Student: How does a binder grip a site where nonpolar side chains lie among charged ones and open loops? The target is a DNA-binding protein, and the binder is a helical minibinder of 90 residues.

Target: MTKAELIAVIAERAELNKAQAKLALDVVLDSVTESLRNGDEVRLVGFGSFIPVSRPAGTARNPRTGETVKRPASRSARFKMGEGLKKALN

Starting design: SDFDFDIDPNSPEAAARVIAIAAMVADGEIELSEKELKKLMKLAKKILKNLIKKAEKNNGNLSEEEKNAIILLIMFIMVLYLQYKKKKKQ

This is the structural model for those sequences.
Amino acid sequence: MTKAELIAVIAERAELNKAQAKLALDVVLDSVTESLRNGDEVRLVGFGSFIPVSRPAGTARNPRTGETVKRPASRSARFKMGEGLKKALN
Amino acid sequence: SDFDFDIDPNSPEAAARVIAIAAMVADGEIELSEKELKKLMKLAKKILKNLIKKAEKNNGNLSEEEKNAIILLIMFIMVLYLQYKKKKKQ
Repeated sequence: MTKAELIAVIAERAELNKAQAKLALDVVLDSVTESLRNGDEVRLVGFGSFIPVSRPAGTARNPRTGETVKRPASRSARFKMGEGLKKALN
Repeated sequence: SDFDFDIDPNSPEAAARVIAIAAMVADGEIELSEKELKKLMKLAKKILKNLIKKAEKNNGNLSEEEKNAIILLIMFIMVLYLQYKKKKKQ
């Protein structure tokens, strides 16, 4: 499902026009992005949570050469299912 | 099983009340009839539309509470729609 397809679904089901549905979805995506950037969880009761993940800078050994390699800090996110979503899938 | 959804969608507490009920449905804590799901969806749609109209008026500027309500209402409208369609088509 693409963003444009999701906008169309929201417009139909929420009885909004396409511009309104796009605004609504953009509020969602921007809010989730900003929370994760700030290290804050996004908890969607009945569905699940977006959880920020940070890996600090560190070192690792290259198993082929034995050489120590430095890895930069990184950011990502993971999703944890809530009970409502788990029940809906199973 | 007769839930009374006497909620004014224009009141300041309407979003919080609808979200609380929808979360209980999504978590499986309560089960609503087809009639009750239709009422809850109608309320959710009206409240969401009011928030989106406010966002349109304010160039997308909303409080954190209003942004969170938009996220949760969109999510619940989508989830409740699937439950409603399933009951209607039995």

Tutor: It has to cover the nonpolar surface while leaving polar groups a partner or access to water. At the start, binder helix 3 lies across the target's Val9, Ala24, Val27, Val28, Leu44 and Phe47, while helix 2 runs past Ala14, Glu15, Leu16 and Gln20. Every structure and outcome here is a computational prediction, with no assay behind it. Each step is compared with the working design, the best one so far.

Student: How does E56V compare with the starting design?

Tutor: It probably underperforms by a wide margin. Binder Glu56, in helix 2, only grazes the target's Gln20 and Leu23, yet with valine no reliable complex emerges. So faint a contact does not explain the loss.

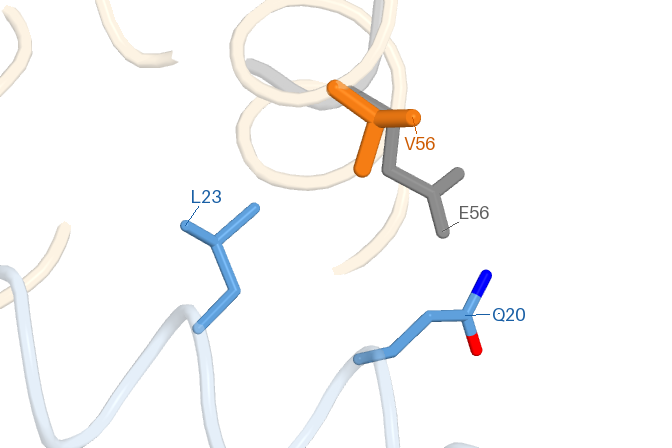
E56V beside target Gln20 and Leu23, with the old side chain gray, the new one orange and target residues blue. Dashes in these pictures mark polar contacts in a single prediction; some don't hold up in repeat predictions, and the text doesn't count them.

Student: Is binding worse or better with I71Y?

Tutor: Much worse, the prediction says. Ile71, in binder helix 3, rests against the target's Val28 and Ser31, and the tyrosine variant has no dependable placement. A large ring with a hydroxyl may not fit that space.

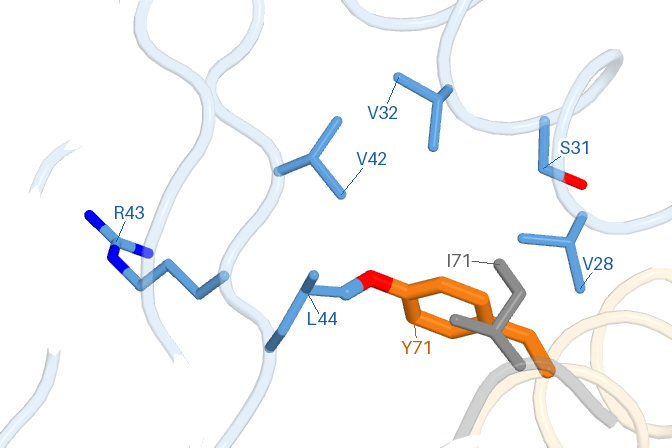
I71Y near target Val28, Ser31 and Leu44.

Student: Would the binder bind better or worse after E56L?

Tutor: Far worse, apparently, and again the model cannot settle on a complex. Leucine suits helices better than valine does, so poor helix formation is unlikely to be the whole story at this position.

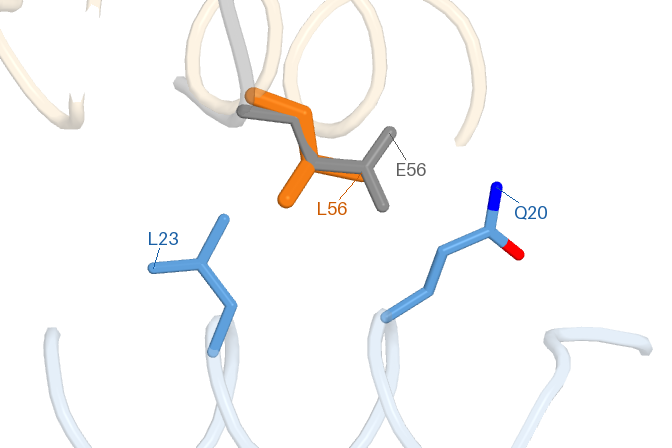
E56L beside target Gln20 and Leu23.

Student: Is the E56D variant a stronger binder?

Tutor: No, it is predicted to be much weaker, with no trustworthy binding arrangement. Aspartate keeps the charge but is one carbon shorter, so negative charge alone is evidently not enough.

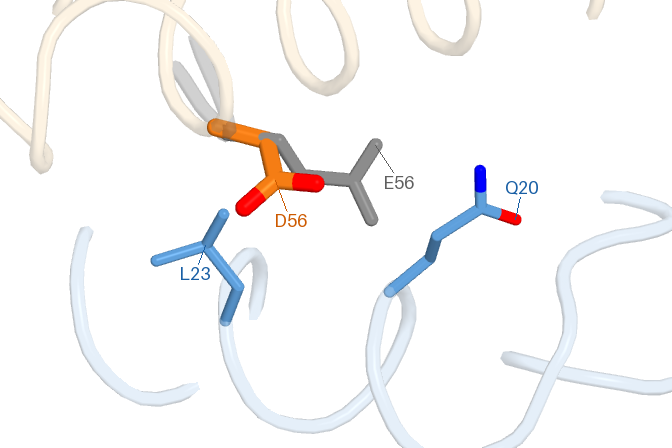
E56D beside target Gln20 and Leu23.

Student: How does K45R alter recognition of the target?

Tutor: Modelled recognition improves. Lys45, in binder helix 2, lies against target Ala14 and forms a salt bridge with Glu15. Arginine keeps both, packs against Glu15 as well, and hydrogen-bonds to the backbone of target Arg13. Its broad guanidinium group can plausibly serve an acid and a backbone carbonyl at once. K45R joins the working design.

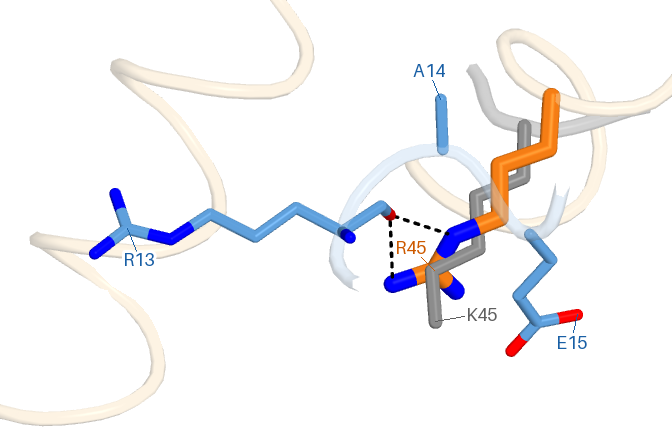
K45R with target Arg13, Ala14 and Glu15.

Student: Which direction does binding move with K49F, E56Q and I70A together?

Tutor: Sharply downward in the prediction, leaving no credible complex. Binder Lys49 had leaned on target Leu16, Glu56 had brushed Gln20 and Leu23, and Ile70 had covered Ala24 and Val27. Alanine might leave a hollow, or phenylalanine might crowd its neighbours, but the blame cannot be divided.

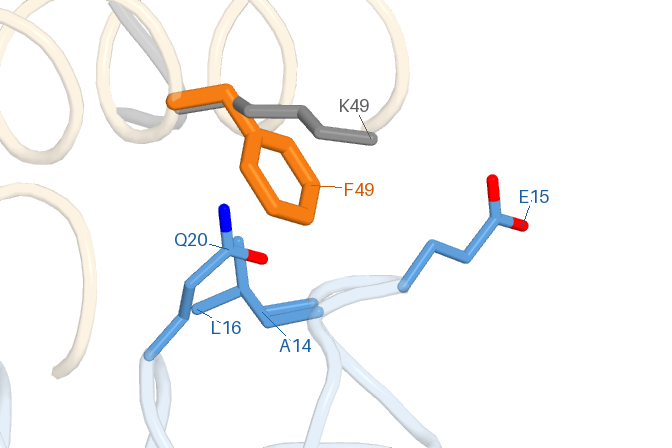
K49F, with the variant laid onto the earlier design's pose, near target Glu15, Leu16 and Gln20.

Student: Evaluate M75L against the working design.

Tutor: It probably matches it. Methionine and leucine at this helix 3 position both meet the target's Leu44 and Phe47, as suits nonpolar side chains of similar size. Met75 stays.

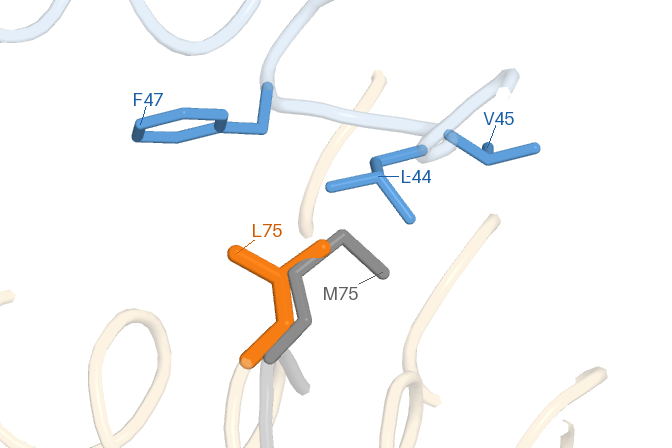
M75L with target Leu44, Val45 and Phe47.

Student: Is binding worse or better with M78R?

Tutor: Far worse, as computed. Met78, in binder helix 3, lies against target Arg13, and the arginine variant finds no convincing fit. One likely reason is that it brings a positive charge up against another, where methionine offers a neutral surface.

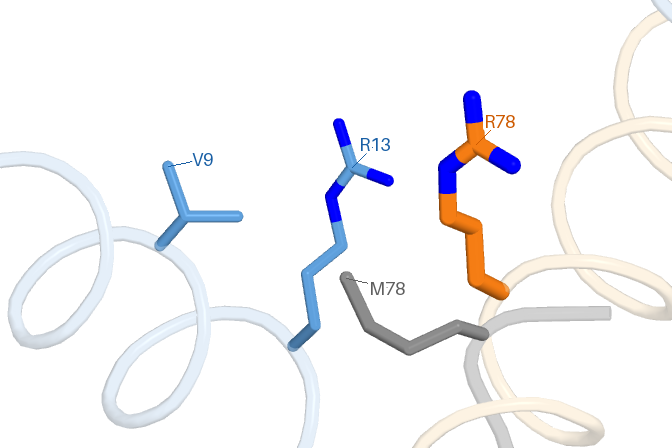
M78R near target Val9 and Arg13.

Student: Would it bind better or worse after A23G, K49L and F76Y?

Tutor: Better, according to the model. Binder Tyr76 packs against target Val45 and hydrogen-bonds to its backbone, where phenylalanine, lacking the hydroxyl, made only glancing contact. Leu49 keeps lysine's contact with target Leu16, now with a fully nonpolar side chain. Gly23, in helix 1, skims Val45 as alanine did, and binder Asp27 comes to rest on target Gly46. No substitution can take the credit alone, and all three are carried forward.

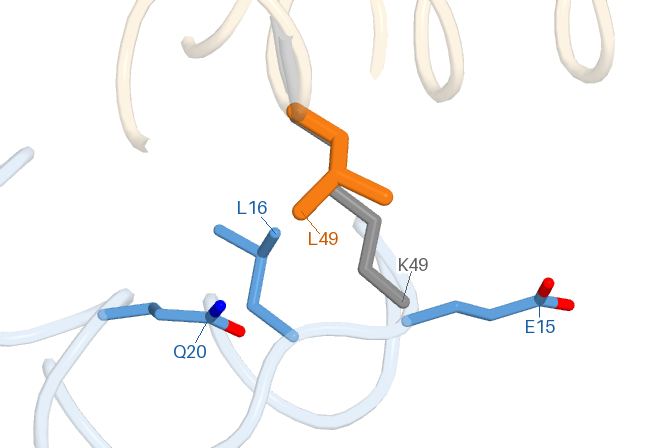
K49L near target Glu15, Leu16 and Gln20.

Student: Is the variant with E56Q alone a stronger binder?

Tutor: No, it is predicted to be equivalent. Glutamine brushes target Gln20 and Leu23 just as glutamate does. The charge seems dispensable here, provided length and a polar tip remain. That shifts suspicion for the earlier combined loss toward K49F or I70A, although the background differs. Glu56 stays.

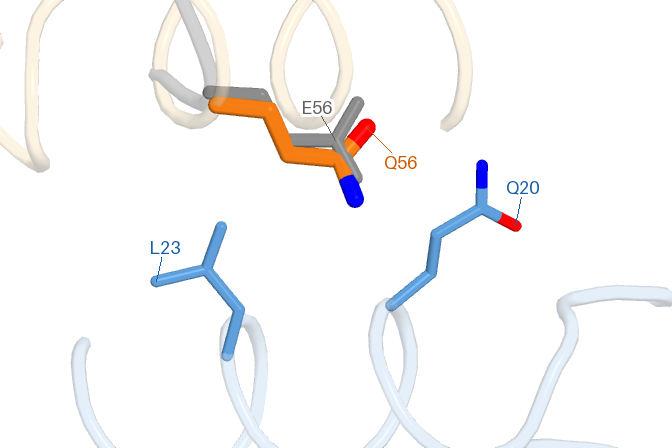
E56Q beside target Gln20 and Leu23.

Student: How does K67I alter recognition?

Tutor: Predicted recognition worsens. Isoleucine touches target Val27 from helix 3, as lysine does, but binder Ile70 loses target Ala24, and binder Asp27 trades its packing on Gly46 for a hydrogen bond to that residue's backbone. The branched side chain may shift how the binder sits.

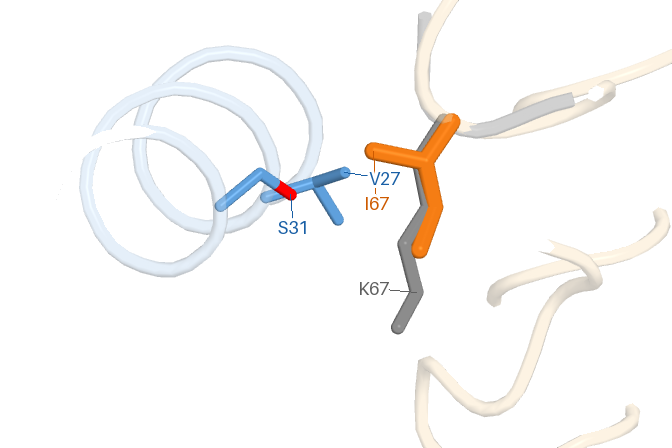
K67I near target Val27 and Ser31.

Student: Which direction does binding move with E56K?

Tutor: Downward, in the model. Lysine still grazes target Leu23 but leaves Gln20, and binder Asp27 loses its packing on Gly46. Across the variants, a polar side chain shaped like glutamate seems preferred at position 56, though the contacts do not show why.

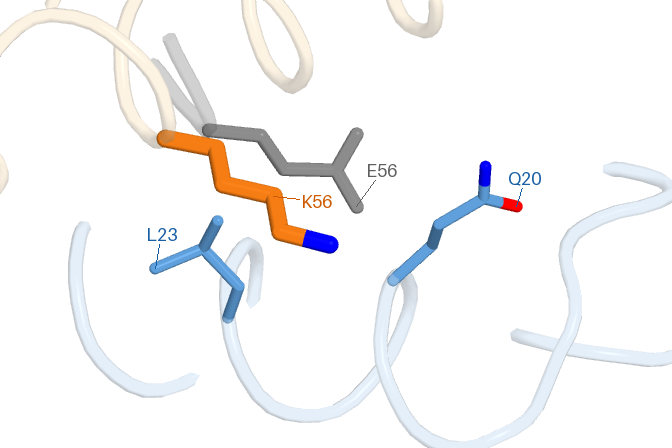
E56K beside target Gln20 and Leu23.

Student: How do D27E, L48A and E56D together compare with the working design?

Tutor: They probably fall far short, and no reliable complex forms. Binder Asp27 had rested on target Gly46, while Leu48 lightly touched Ala14 and Leu16, and Glu56 skimmed Gln20 and Leu23. E56D alone was very damaging in the starting design and could account for this, so the other two remain unjudged.

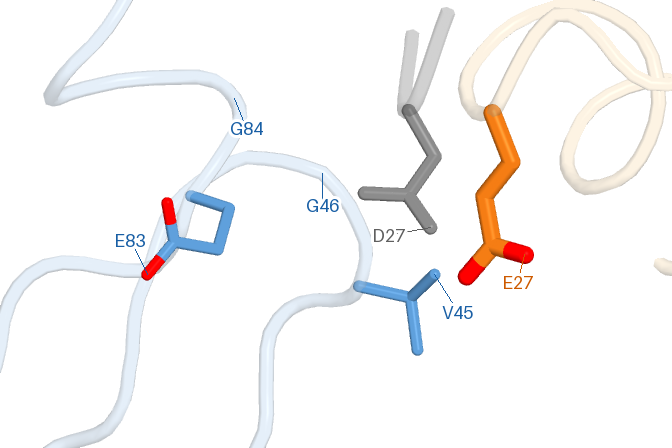
D27E near target Val45, Gly46, Glu83 and Gly84.

Student: Is binding worse or better with G23I?

Tutor: It is expected to be much worse. Isoleucine packs against target Val45, which glycine hardly reaches, but binder Asp27 comes off Gly46. The added bulk may prop helix 1 away from the target's loop, so a new contact need not be a gain.

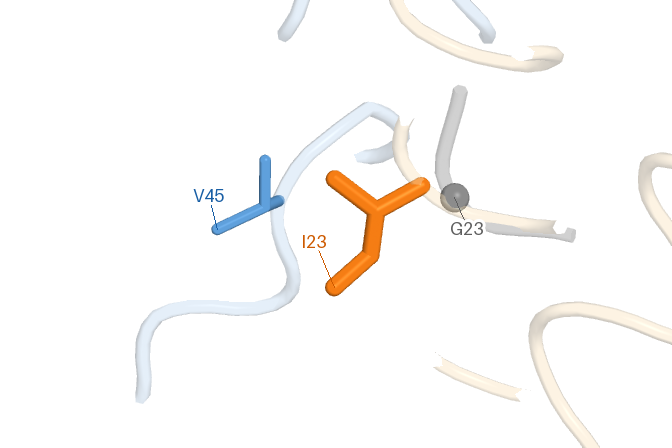
G23I beside target Val45.

Student: Would the current working design bind better or worse after M75L?

Tutor: Better, the prediction says. Binder Met75 meets target Leu44 and Phe47, whereas leucine keeps only Phe47, so the contacts do not explain the gain. This substitution made no clear difference before A23G, K49L and F76Y arrived, which suggests that its value depends on its surroundings. M75L is carried forward.

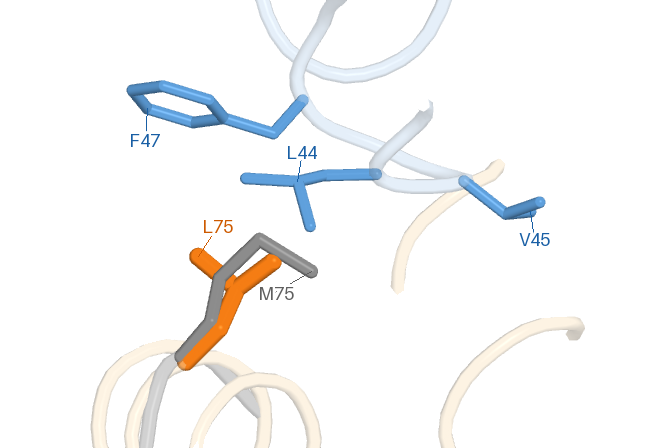
M75L with target Leu44, Val45 and Phe47.

Student: Is the A69S variant a stronger binder?

Tutor: No, it is equivalent as modelled. Neither alanine nor serine at this helix 3 position keeps up a contact with the target, so the hydroxyl has no evident partner there. Ala69 stays.

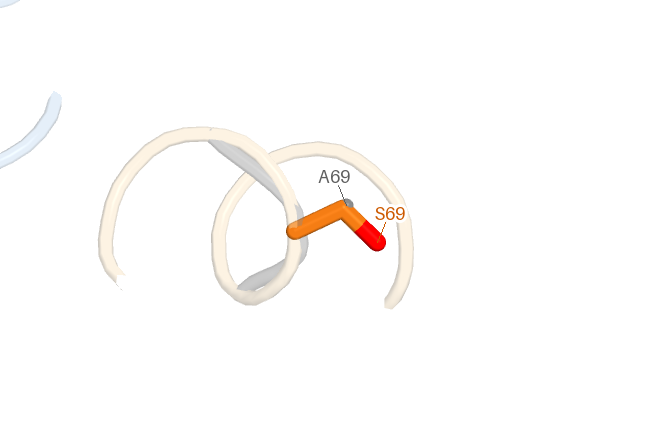
A69S, with no target residue close enough to be drawn.

Student: How does I52V alter recognition?

Tutor: Predicted recognition is essentially unchanged. Ile52, in binder helix 2, covers target Gln20 and Ala24, and the shorter valine keeps only Gln20. Meanwhile binder Leu48 settles against target Leu16, and binder Ala55 against target Leu23, perhaps making up the difference. Ile52 stays.

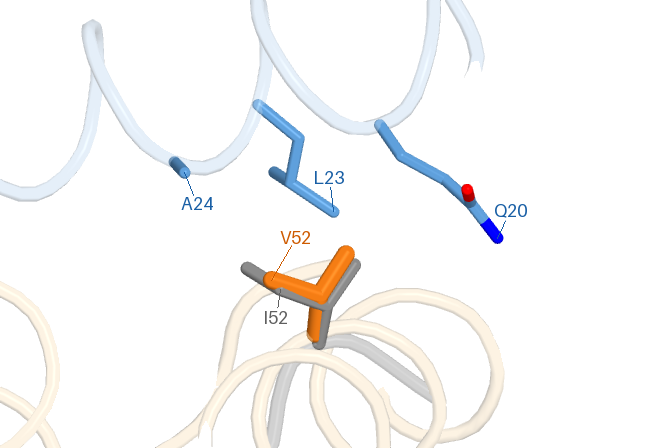
I52V with target Gln20, Leu23 and Ala24.

Student: Which direction does binding move with R45S?

Tutor: Steeply downward, by the prediction. Serine still touches target Ala14 but gives up the salt bridge and packing with Glu15 and the hydrogen bond to Arg13's backbone. Binder Asp27 also loses target Val45, and new packing of binder Leu48 on Leu16 does not compensate. Position 45 seems to need both reach and positive charge.

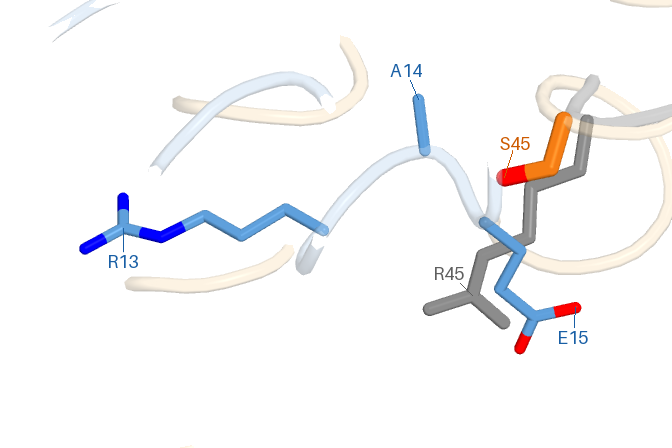
R45S with target Arg13, Ala14 and Glu15.

Student: Evaluate A55E against the working design.

Tutor: It probably matches it. Ala55, in binder helix 2, just reaches target Leu23. Glutamate lies against Leu23 and Val27, and binder Glu56 now packs on Leu23 too. The cost of holding a charge near nonpolar side chains may cancel the extra contact. Ala55 stays.

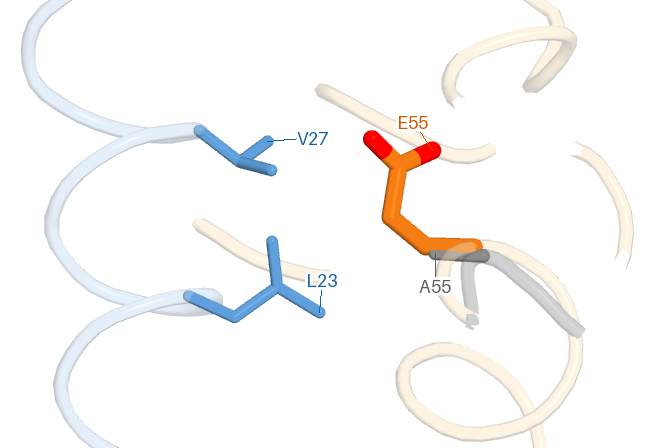
A55E with target Leu23 and Val27.

Student: Which design comes out best overall?

Tutor: The one carrying A23G, K45R, K49L, M75L and F76Y. It is predicted to bind far better than the starting design, and its interface is modelled with confidence.

Final design: SDFDFDIDPNSPEAAARVIAIAGMVADGEIELSEKELKKLMKLARKILLNLIKKAEKNNGNLSEEEKNAIILLILYIMVLYLQYKKKKKQ

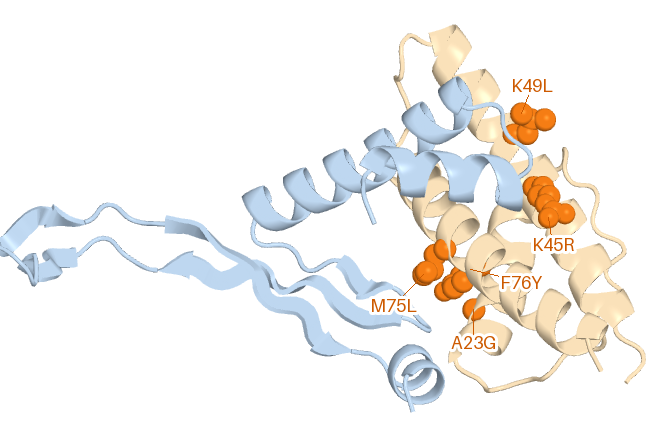
The whole final complex, with the target pale blue, the binder pale orange and the side chains that differ from the start as orange spheres.

Student: So what does this target want from a binder?

Tutor: The predictions favor a nonpolar centre with polar anchors beside it. From binder helix 3, Ile70, Ile71, Leu72, Ile74 and Leu75 cover the target's Ile10, Ala24, Val27, Val28, Leu44 and Phe47. Ile77, Met78 and Tyr81 lie against target Arg13, and Lys67 against Val27. From helix 2, Leu49 meets target Leu16, and isoleucine or valine at position 52 meets Gln20.

The best-supported anchor is binder Arg45, which engages target Glu15 and the backbone of Arg13. At the target's Val45 and Gly46 loop, the favored arrangement combines a hydrogen-bonding Tyr76, a close-lying Asp27 and a small residue at binder position 23, though the separate worth of Tyr76 and Asp27 is unknown. Position 56 does best with glutamate or glutamine despite its faint contact.

On the binder, the predictions argue against bulk at 23, serine at 45, isoleucine at 67, tyrosine at 71, arginine at 78 facing the target's own arginine, and valine, leucine, aspartate or lysine at 56.